Mutating a nanobody against a bacterial metal-binding protein

Target, a bacterial metal-binding protein or one domain of it: MEPPKELEGHRFVGDKRIQRVHDLDSCAHEDVIGGICTSRSYATFGPDELREARNRGYKPAACCS

Starting nanobody, numbered sequentially along the chain: QVQLVESGGGLVRTGGSLRLSCAASGSLSSKRAMKWYRQAPGLQREWIATINKHGGAGYASSVEGRFTGSRENEETVYLYLNNLEPEDTAVYYCEVRDYEVKKAYWGQGTQVTVSS

Co-folded model of the target and the binder:
Amino acid sequence: MEPPKELEGHRFVGDKRIQRVHDLDSCAHEDVIGGICTSRSYATFGPDELREARNRGYKPAACCS
Amino acid sequence: QVQLVESGGGLVRTGGSLRLSCAASGSLSSKRAMKWYRQAPGLQREWIATINKHGGAGYASSVEGRFTGSRENEETVYLYLNNLEPEDTAVYYCEVRDYEVKKAYWGQGTQVTVSS
Repeated sequence: MEPPKELEGHRFVGDKRIQRVHDLDSCAHEDVIGGICTSRSYATFGPDELREARNRGYKPAACCS
Repeated sequence: QVQLVESGGGLVRTGGSLRLSCAASGSLSSKRAMKWYRQAPGLQREWIATINKHGGAGYASSVEGRFTGSRENEETVYLYLNNLEPEDTAVYYCEVRDYEVKKAYWGQGTQVTVSS
């Protein structure tokens, strides 16, 4: 699997299906991230920060703690 | 800007082991996950391992149980390749993404060749 190009400039990726946010520096589960991208139901954040994701109602994903 | 250098590749027999290193030179703006990929001739690059900023690791199913990733420090990670098979023959790359400058950095790769 190639690295997901959609996320090249984004550290935090929200999964809209379950309102969970992944920190790509803390996540070791590339397969999970790839699944979010292929679902096309993801969010990115401006600013690209956990605080912004939380302000938009996302909680950290358990696999990224 | 960041440069990544992989090392530790070589020729080994089936069942052999190698340790690969990836070292970043230059200043990363923050602690980063560092990822290992490999590419066999004629195939797309395949993700094989991620070592997150805290040293936790995740693996592709094709290598889980045989490969172990570890972090030495913020700039250096290792990938231990055990019980190697000919199908593991590939150029092994590391990658880091710097989200402040919105760039992915790749090393030149290190060749691993596993003979029967």

All structures and outcomes below were computed, and none was verified by measurement.

Trial 1. The first mutations were Lys35→Trp + Lys102→Thr. In CDR1, Lys35 formed a salt bridge with target Glu30, while Lys102 in CDR3 rested against target Gly9. The pair was strongly disfavored by the calculation, and the starting design remained the baseline. No reliable binding arrangement emerged. Replacing a charge partner with a bulky neutral ring was a plausible cause, although the two effects could not be separated.

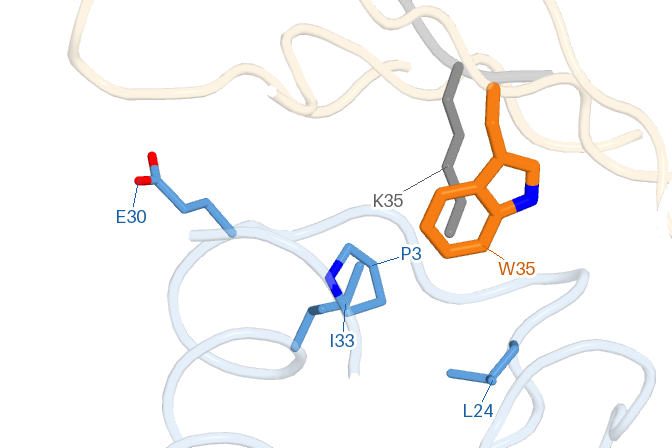
Lys35→Trp near target Pro3, Leu24, Glu30 and Ile33, with the old side chain gray, the new one orange and target residues blue. Throughout, dashed lines are the polar contacts of just the one model drawn; only those that persist from model to model count as bonds in the text.

Trial 2. Thr50→Lys + Tyr99→Trp changed a CDR2 residue touching target Ala28 and a CDR3 ring lying against target His10, Arg11 and Asp25. The combination was predicted to be harmless but no improvement, so it was not kept. Lys50 formed a salt bridge with target Glu30 and hydrogen bonds to the target backbone. Trp99 spread across more of the target and hydrogen-bonded to its Asp25, while binder Tyr37 lost target Pro3. The added contacts brought no evident net benefit.

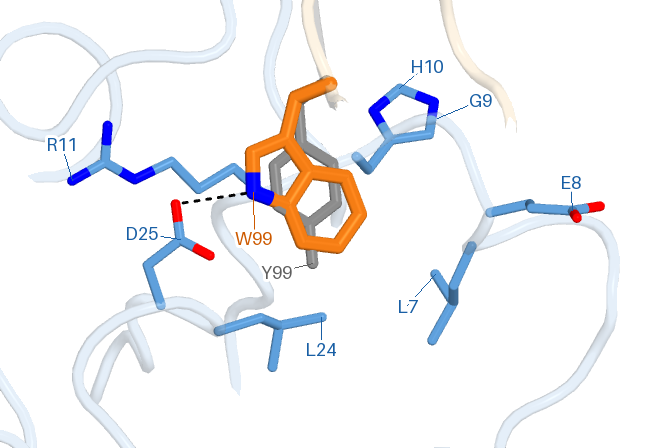
Tyr99→Trp beside target Leu7 through Arg11, Leu24 and Asp25.

Trial 3. Lys53→Arg + Gly58→Ile both lay in CDR2. Lys53 shared a backbone hydrogen bond with target Asp25 and sat near the like-charged target Arg11; Gly58 only grazed target Ala28. The variant came out far behind in the prediction and could not be placed reliably. The loop may have needed glycine's small size or flexibility, or arginine may have aggravated the repulsion.

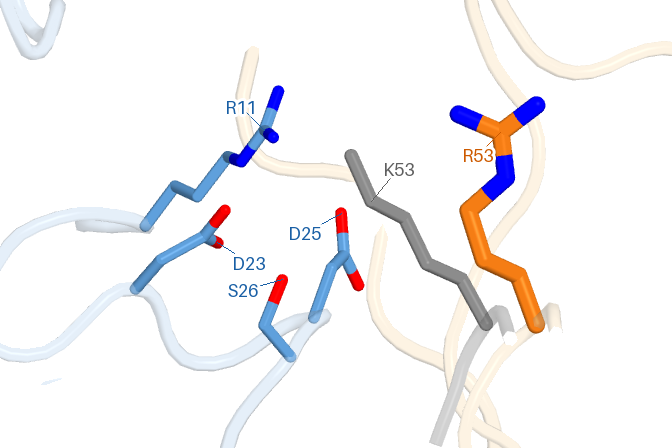
Lys53→Arg, overlaid on the baseline pose, with target Arg11, Asp23, Asp25 and Ser26.

Trial 4. Lys35→Arg alone altered the CDR1 partner of target Glu30. This mutation was predicted to be helpful and entered the baseline. Arg35 kept the salt bridge and added a hydrogen bond to the backbone of target Leu24, and binder Arg97 gained its own salt bridge to target Glu30. Arginine's broad guanidinium group probably suited the site because it could serve an acid and a backbone carbonyl at once.

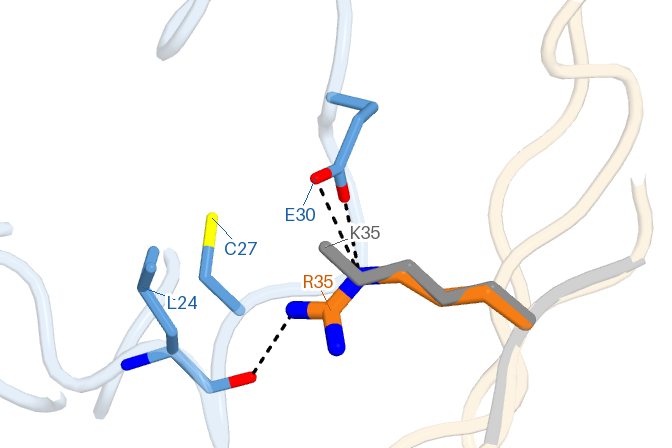
Lys35→Arg with target Leu24, Cys27 and Glu30.

Trial 5. In Ala57→Phe + Lys102→Asn, the CDR2 alanine had brushed target Ala28 and the CDR3 lysine had lain against target Gly9. The variant was predicted to bind more weakly and was dropped. Phe57 made no more contact than alanine had, and Asn102 scarcely reached the glycine. Shortening side chain 102 seemingly gave up packing that the new ring did not replace.

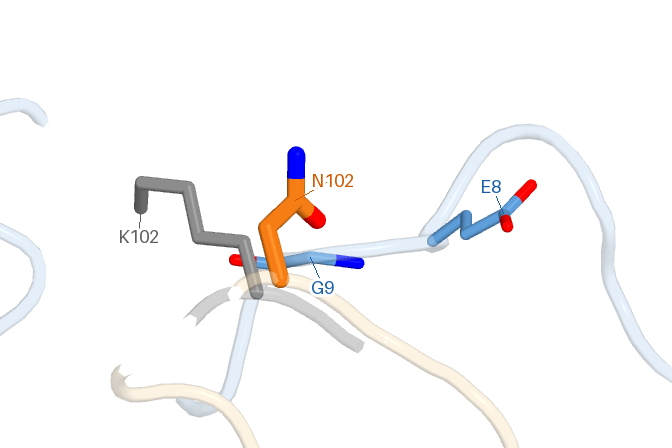
Lys102→Asn beside target Glu8 and Gly9.

Trial 6. Next came Gly56→Tyr + Tyr99→Phe. Gly56 in CDR2 had only glancing contact with target Ala28, and Tyr99 covered target His10, Arg11 and Asp25. The calculation favored the pair, and both were carried forward. Tyr56 now leaned on target Ala28, while Phe99 preserved the old ring's contacts. The added packing may have supplied the gain, and the hydroxyl at 99 appeared dispensable, but neither mutation was tested alone.

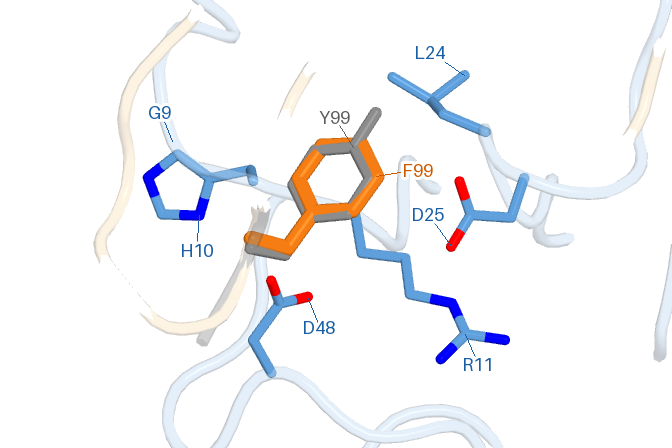
Tyr99→Phe among target Gly9, His10, Arg11, Leu24 and Asp25.

Trial 7. Arg97→His + Ala104→Arg changed CDR3, where Arg97 was paired with target Glu30 and Ala104 had no consistent contact in the current baseline. The variant came out ahead in the prediction and became the baseline. His97 lay against target Glu8 and hydrogen-bonded to the backbone of target Gly9. Arg104 stretched along target Pro3 and Glu8 and hydrogen-bonded to the backbone of target Pro4. Together, these contacts with the target's N-terminal segment apparently outweighed the lost salt bridge.

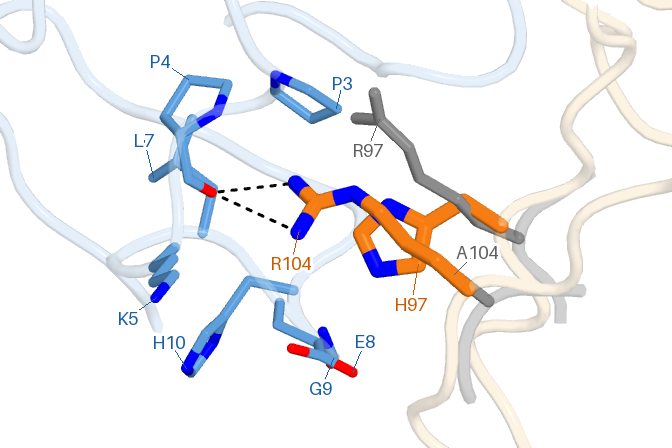
Arg97→His + Ala104→Arg with target Pro3, Pro4, Glu8 and Gly9.

Trial 8. His97→Val + Lys103→Glu replaced the histidine contacting target Glu8 and Gly9 and a CDR3 lysine at the fringe of that glutamate. The calculation strongly disfavored the result. Val97 hardly met the target, and binder Arg45, Trp47 and Arg104 each lost a contact. Valine's side chain could not supply histidine's hydrogen bond, and Glu103, which found no steady partner, may have been repelled by target Glu8.

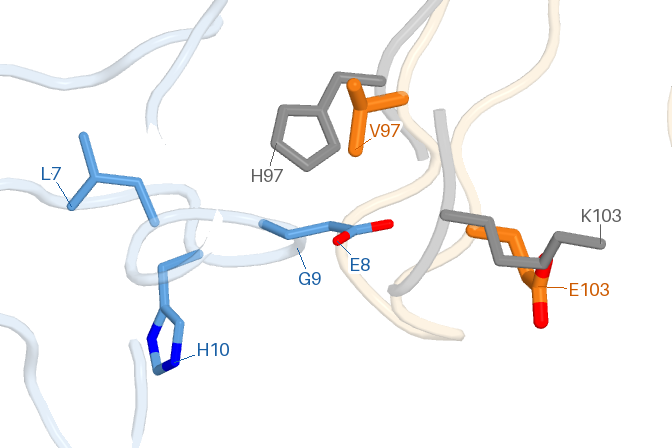
His97→Val + Lys103→Glu beside target Leu7 through His10.

Trial 9. Tyr59→Leu + Phe99→Ser involved a CDR2 tyrosine that skimmed target Ala28 and the ring now seated against target His10, Arg11, Leu24 and Asp25. Much weaker binding was predicted. Leu59 had no lasting contact, and Ser99 retained only target His10 and Arg11. Serine was probably too small to cover the patch, though the loss of Tyr59 could also have mattered.

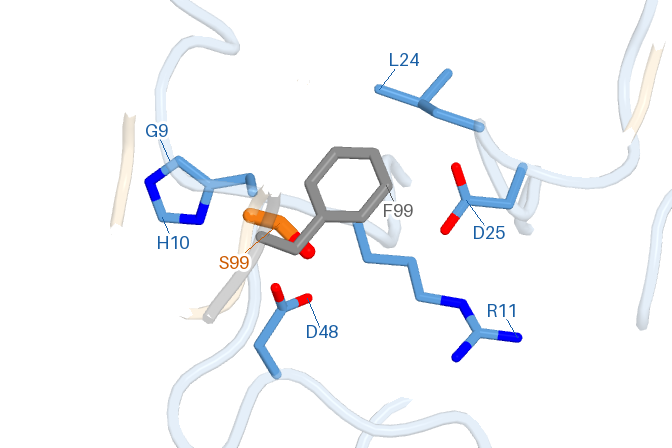
Phe99→Ser with target His10, Arg11, Leu24 and Asp25.

Trial 10. Phe99→His + Lys102→Gln exchanged the same ring and the lysine resting on target Gly9. This design fell far behind the baseline in the prediction. Gln102 still touched the glycine. His99 hydrogen-bonded to target Asp25 but no longer packed against it or target Leu24, and binder Gln44 lost target Glu2. A smaller, more polar ring seemed a poor substitute, even with a new hydrogen bond.

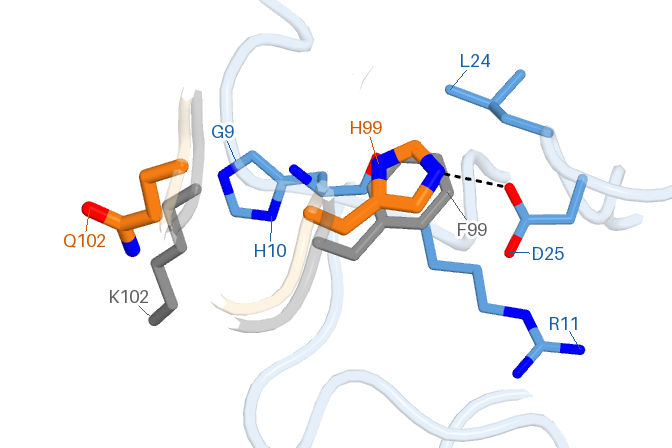
Phe99→His + Lys102→Gln near target Gly9, His10, Arg11, Leu24 and Asp25.

Trial 11. Thr50→Ile + Tyr59→Gln altered two CDR2 neighbors of target Ala28, which the threonine touched closely and the tyrosine lightly. The pair was predicted to be very harmful. The nanobody shifted, bringing Ile50 against target Leu24 and Gln59 just within reach of target Cys37. Binder Arg35 found new backbone partners but lost its hydrogen bond to target Leu24 and its packing against target Glu30. Because lysine had been tolerated at 50, the shift seemed a likelier explanation than size alone.

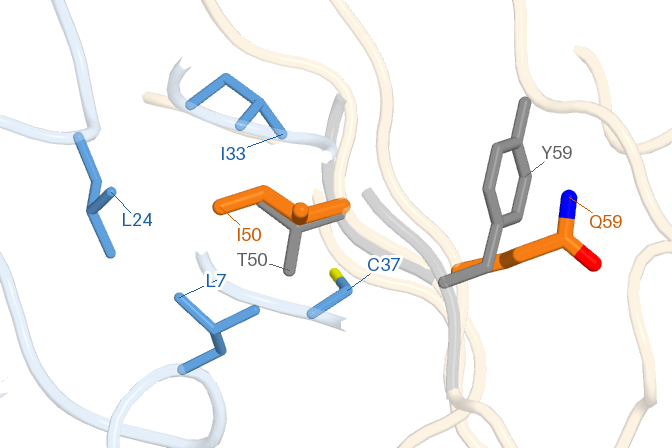
Thr50→Ile + Tyr59→Gln, with the old binder overlaid on the new pose, near target Leu7, Leu24, Ile33 and Cys37.

Trial 12. In Ala33→Thr + Ala57→Val, the CDR1 alanine had nestled against target Asp25 and hydrogen-bonded to it through its own backbone, while Ala57 had grazed target Ala28. The variant was heavily disfavored by the calculation. Val57 made no steady contact, and Thr33 bonded to the aspartate's backbone instead. Binder Lys53 traded its backbone hydrogen bond with that aspartate for a salt bridge. The branched threonine may have disturbed a close fit around target Asp25.

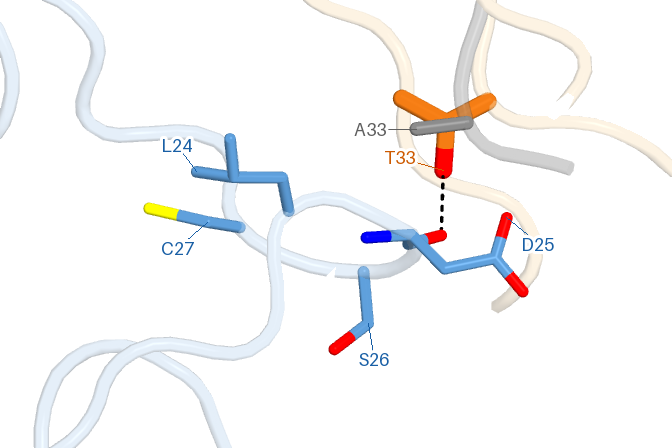
Ala33→Thr beside target Leu24 through Cys27.

Trial 13. Tyr56→Pro + Phe99→Leu replaced the ring on target Ala28 and the ring on target His10, Arg11, Leu24 and Asp25. The prediction put the variant far behind, with no dependable docking position. Proline might have distorted CDR2, and leucine lacked phenylalanine's flat face, so either could have been responsible.

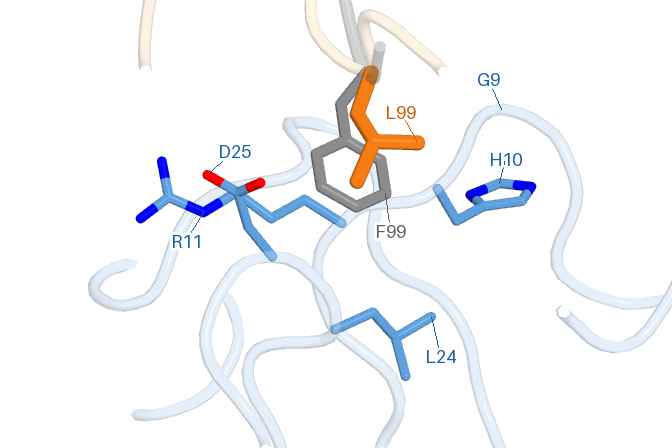
Phe99→Leu with target Gly9, His10, Arg11, Leu24 and Asp25.

Trial 14. Arg104→Lys changed only the CDR3 residue that lay along target Pro3 and Glu8 and bonded to the backbone of target Pro4. The mutant was predicted to bind much more weakly. Lys104 kept just a faint contact with target Glu8, and the binder's framework residues Tyr37, Gln44 and Arg45 lost contacts with target Pro3 or Glu2. Positive charge was evidently insufficient; arginine's reach and flat hydrogen-bonding group probably helped hold the target's N-terminus in place.

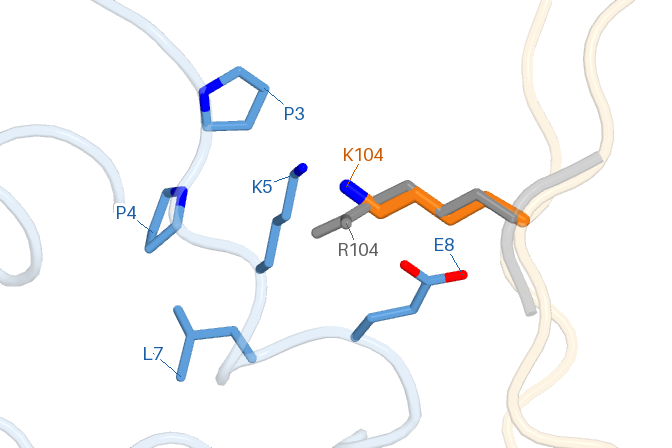
Arg104→Lys near target Pro3, Pro4, Lys5, Leu7 and Glu8.

Trial 15. Phe99→Leu + Arg104→Lys combined substitutions of the ring beside target His10 and Arg11 and the arginine beside target Pro3 and Glu8. Together they were predicted to be very harmful, and no trustworthy pose was found. Since Lys104 alone had still allowed one, the comparison suggested that leucine at 99 did further damage.

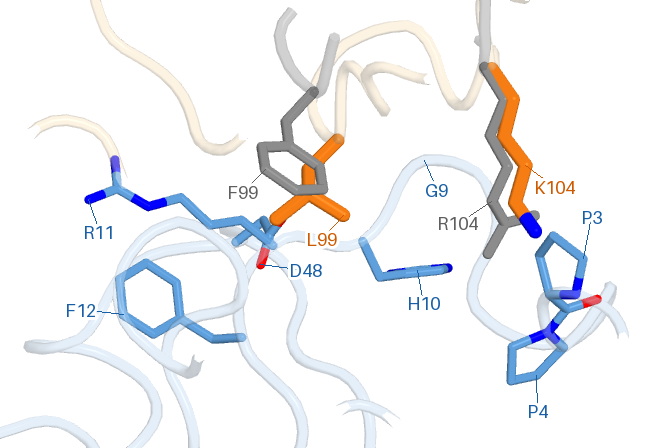
Phe99→Leu + Arg104→Lys, overlaid on the baseline pose, with target Pro3, Pro4 and Gly9 through Phe12.

Trial 16. Gly58→Pro + Lys103→Ile affected CDR2 and CDR3 residues in marginal contact with target Ala28 and Glu8, respectively. The calculation strongly disfavored this variant and left its placement uncertain. Such slight contacts did not explain the result. As in trial 3, replacing Gly58 may have changed the shape of CDR2.

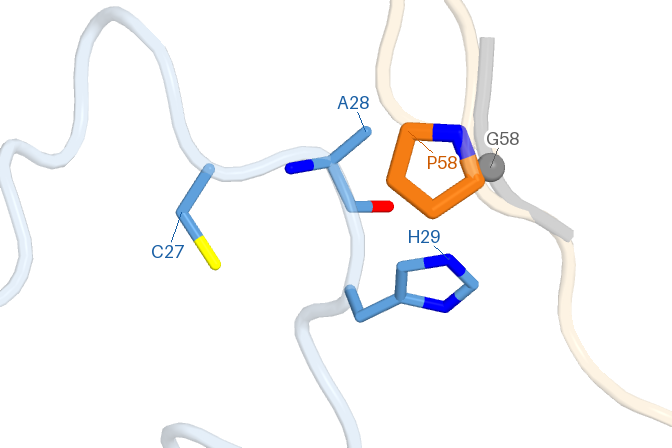
Gly58→Pro, overlaid on the baseline pose, beside target Cys27, Ala28 and His29.

Trial 17. Thr50→Asn + Phe99→Met replaced the threonine against target Ala28 and the ring spanning target His10, Arg11, Leu24 and Asp25. The pair came out far behind in the prediction, without a settled binding geometry. Flexible methionine may have been unable to stand in for a rigid ring, although Asn50 could have contributed.

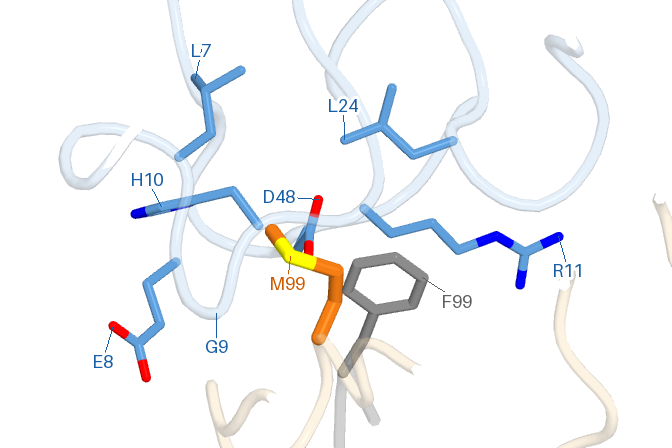
Phe99→Met, overlaid on the baseline pose, with target Leu7 through Arg11 and Leu24.

The best design was the baseline established in trial 7, carrying Lys35→Arg + Gly56→Tyr + Arg97→His + Tyr99→Phe + Ala104→Arg. It came out far ahead of the starting nanobody in the prediction, and its interface was modelled with confidence.

Final sequence: QVQLVESGGGLVRTGGSLRLSCAASGSLSSKRAMRWYRQAPGLQREWIATINKHGYAGYASSVEGRFTGSRENEETVYLYLNNLEPEDTAVYYCEVHDFEVKKRYWGQGTQVTVSS

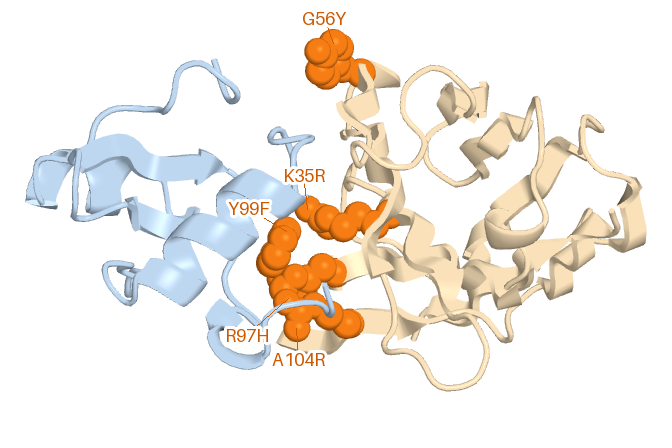
The final complex, with the target pale blue, the binder pale orange and side chains that differ from the start as orange spheres.

Against this target, the predictions most clearly favored arginine over lysine at binder positions 35 and 104, each tested singly. Arg35 joined target Glu30 to the backbone of target Leu24, and Arg104 engaged target Pro3, Pro4 and Glu8. Paired mutations gave less direct support for a large, mostly nonpolar aromatic ring at 99, a hydrogen-bonding histidine at 97 and tyrosine at 56. They also favored retaining small Ala33 against target Asp25, Thr50 against target Ala28 and long Lys102 against target Gly9. Around these, binder Arg32, Asn52 and Lys53 held target Asp25 and Ser26, while framework Tyr37, Gln44, Arg45, Trp47 and Trp106 met the target's first three residues.

The calculations disfavored designs with serine, histidine, leucine or methionine at binder position 99, tryptophan at 35, threonine at 33, valine at 97, proline in CDR2 or isoleucine in place of Gly58, although each came with a second mutation. Overall, they favored side chains that combined close packing with hydrogen bonds to the target backbone, and neither conserving a charge nor adding contacts was enough by itself.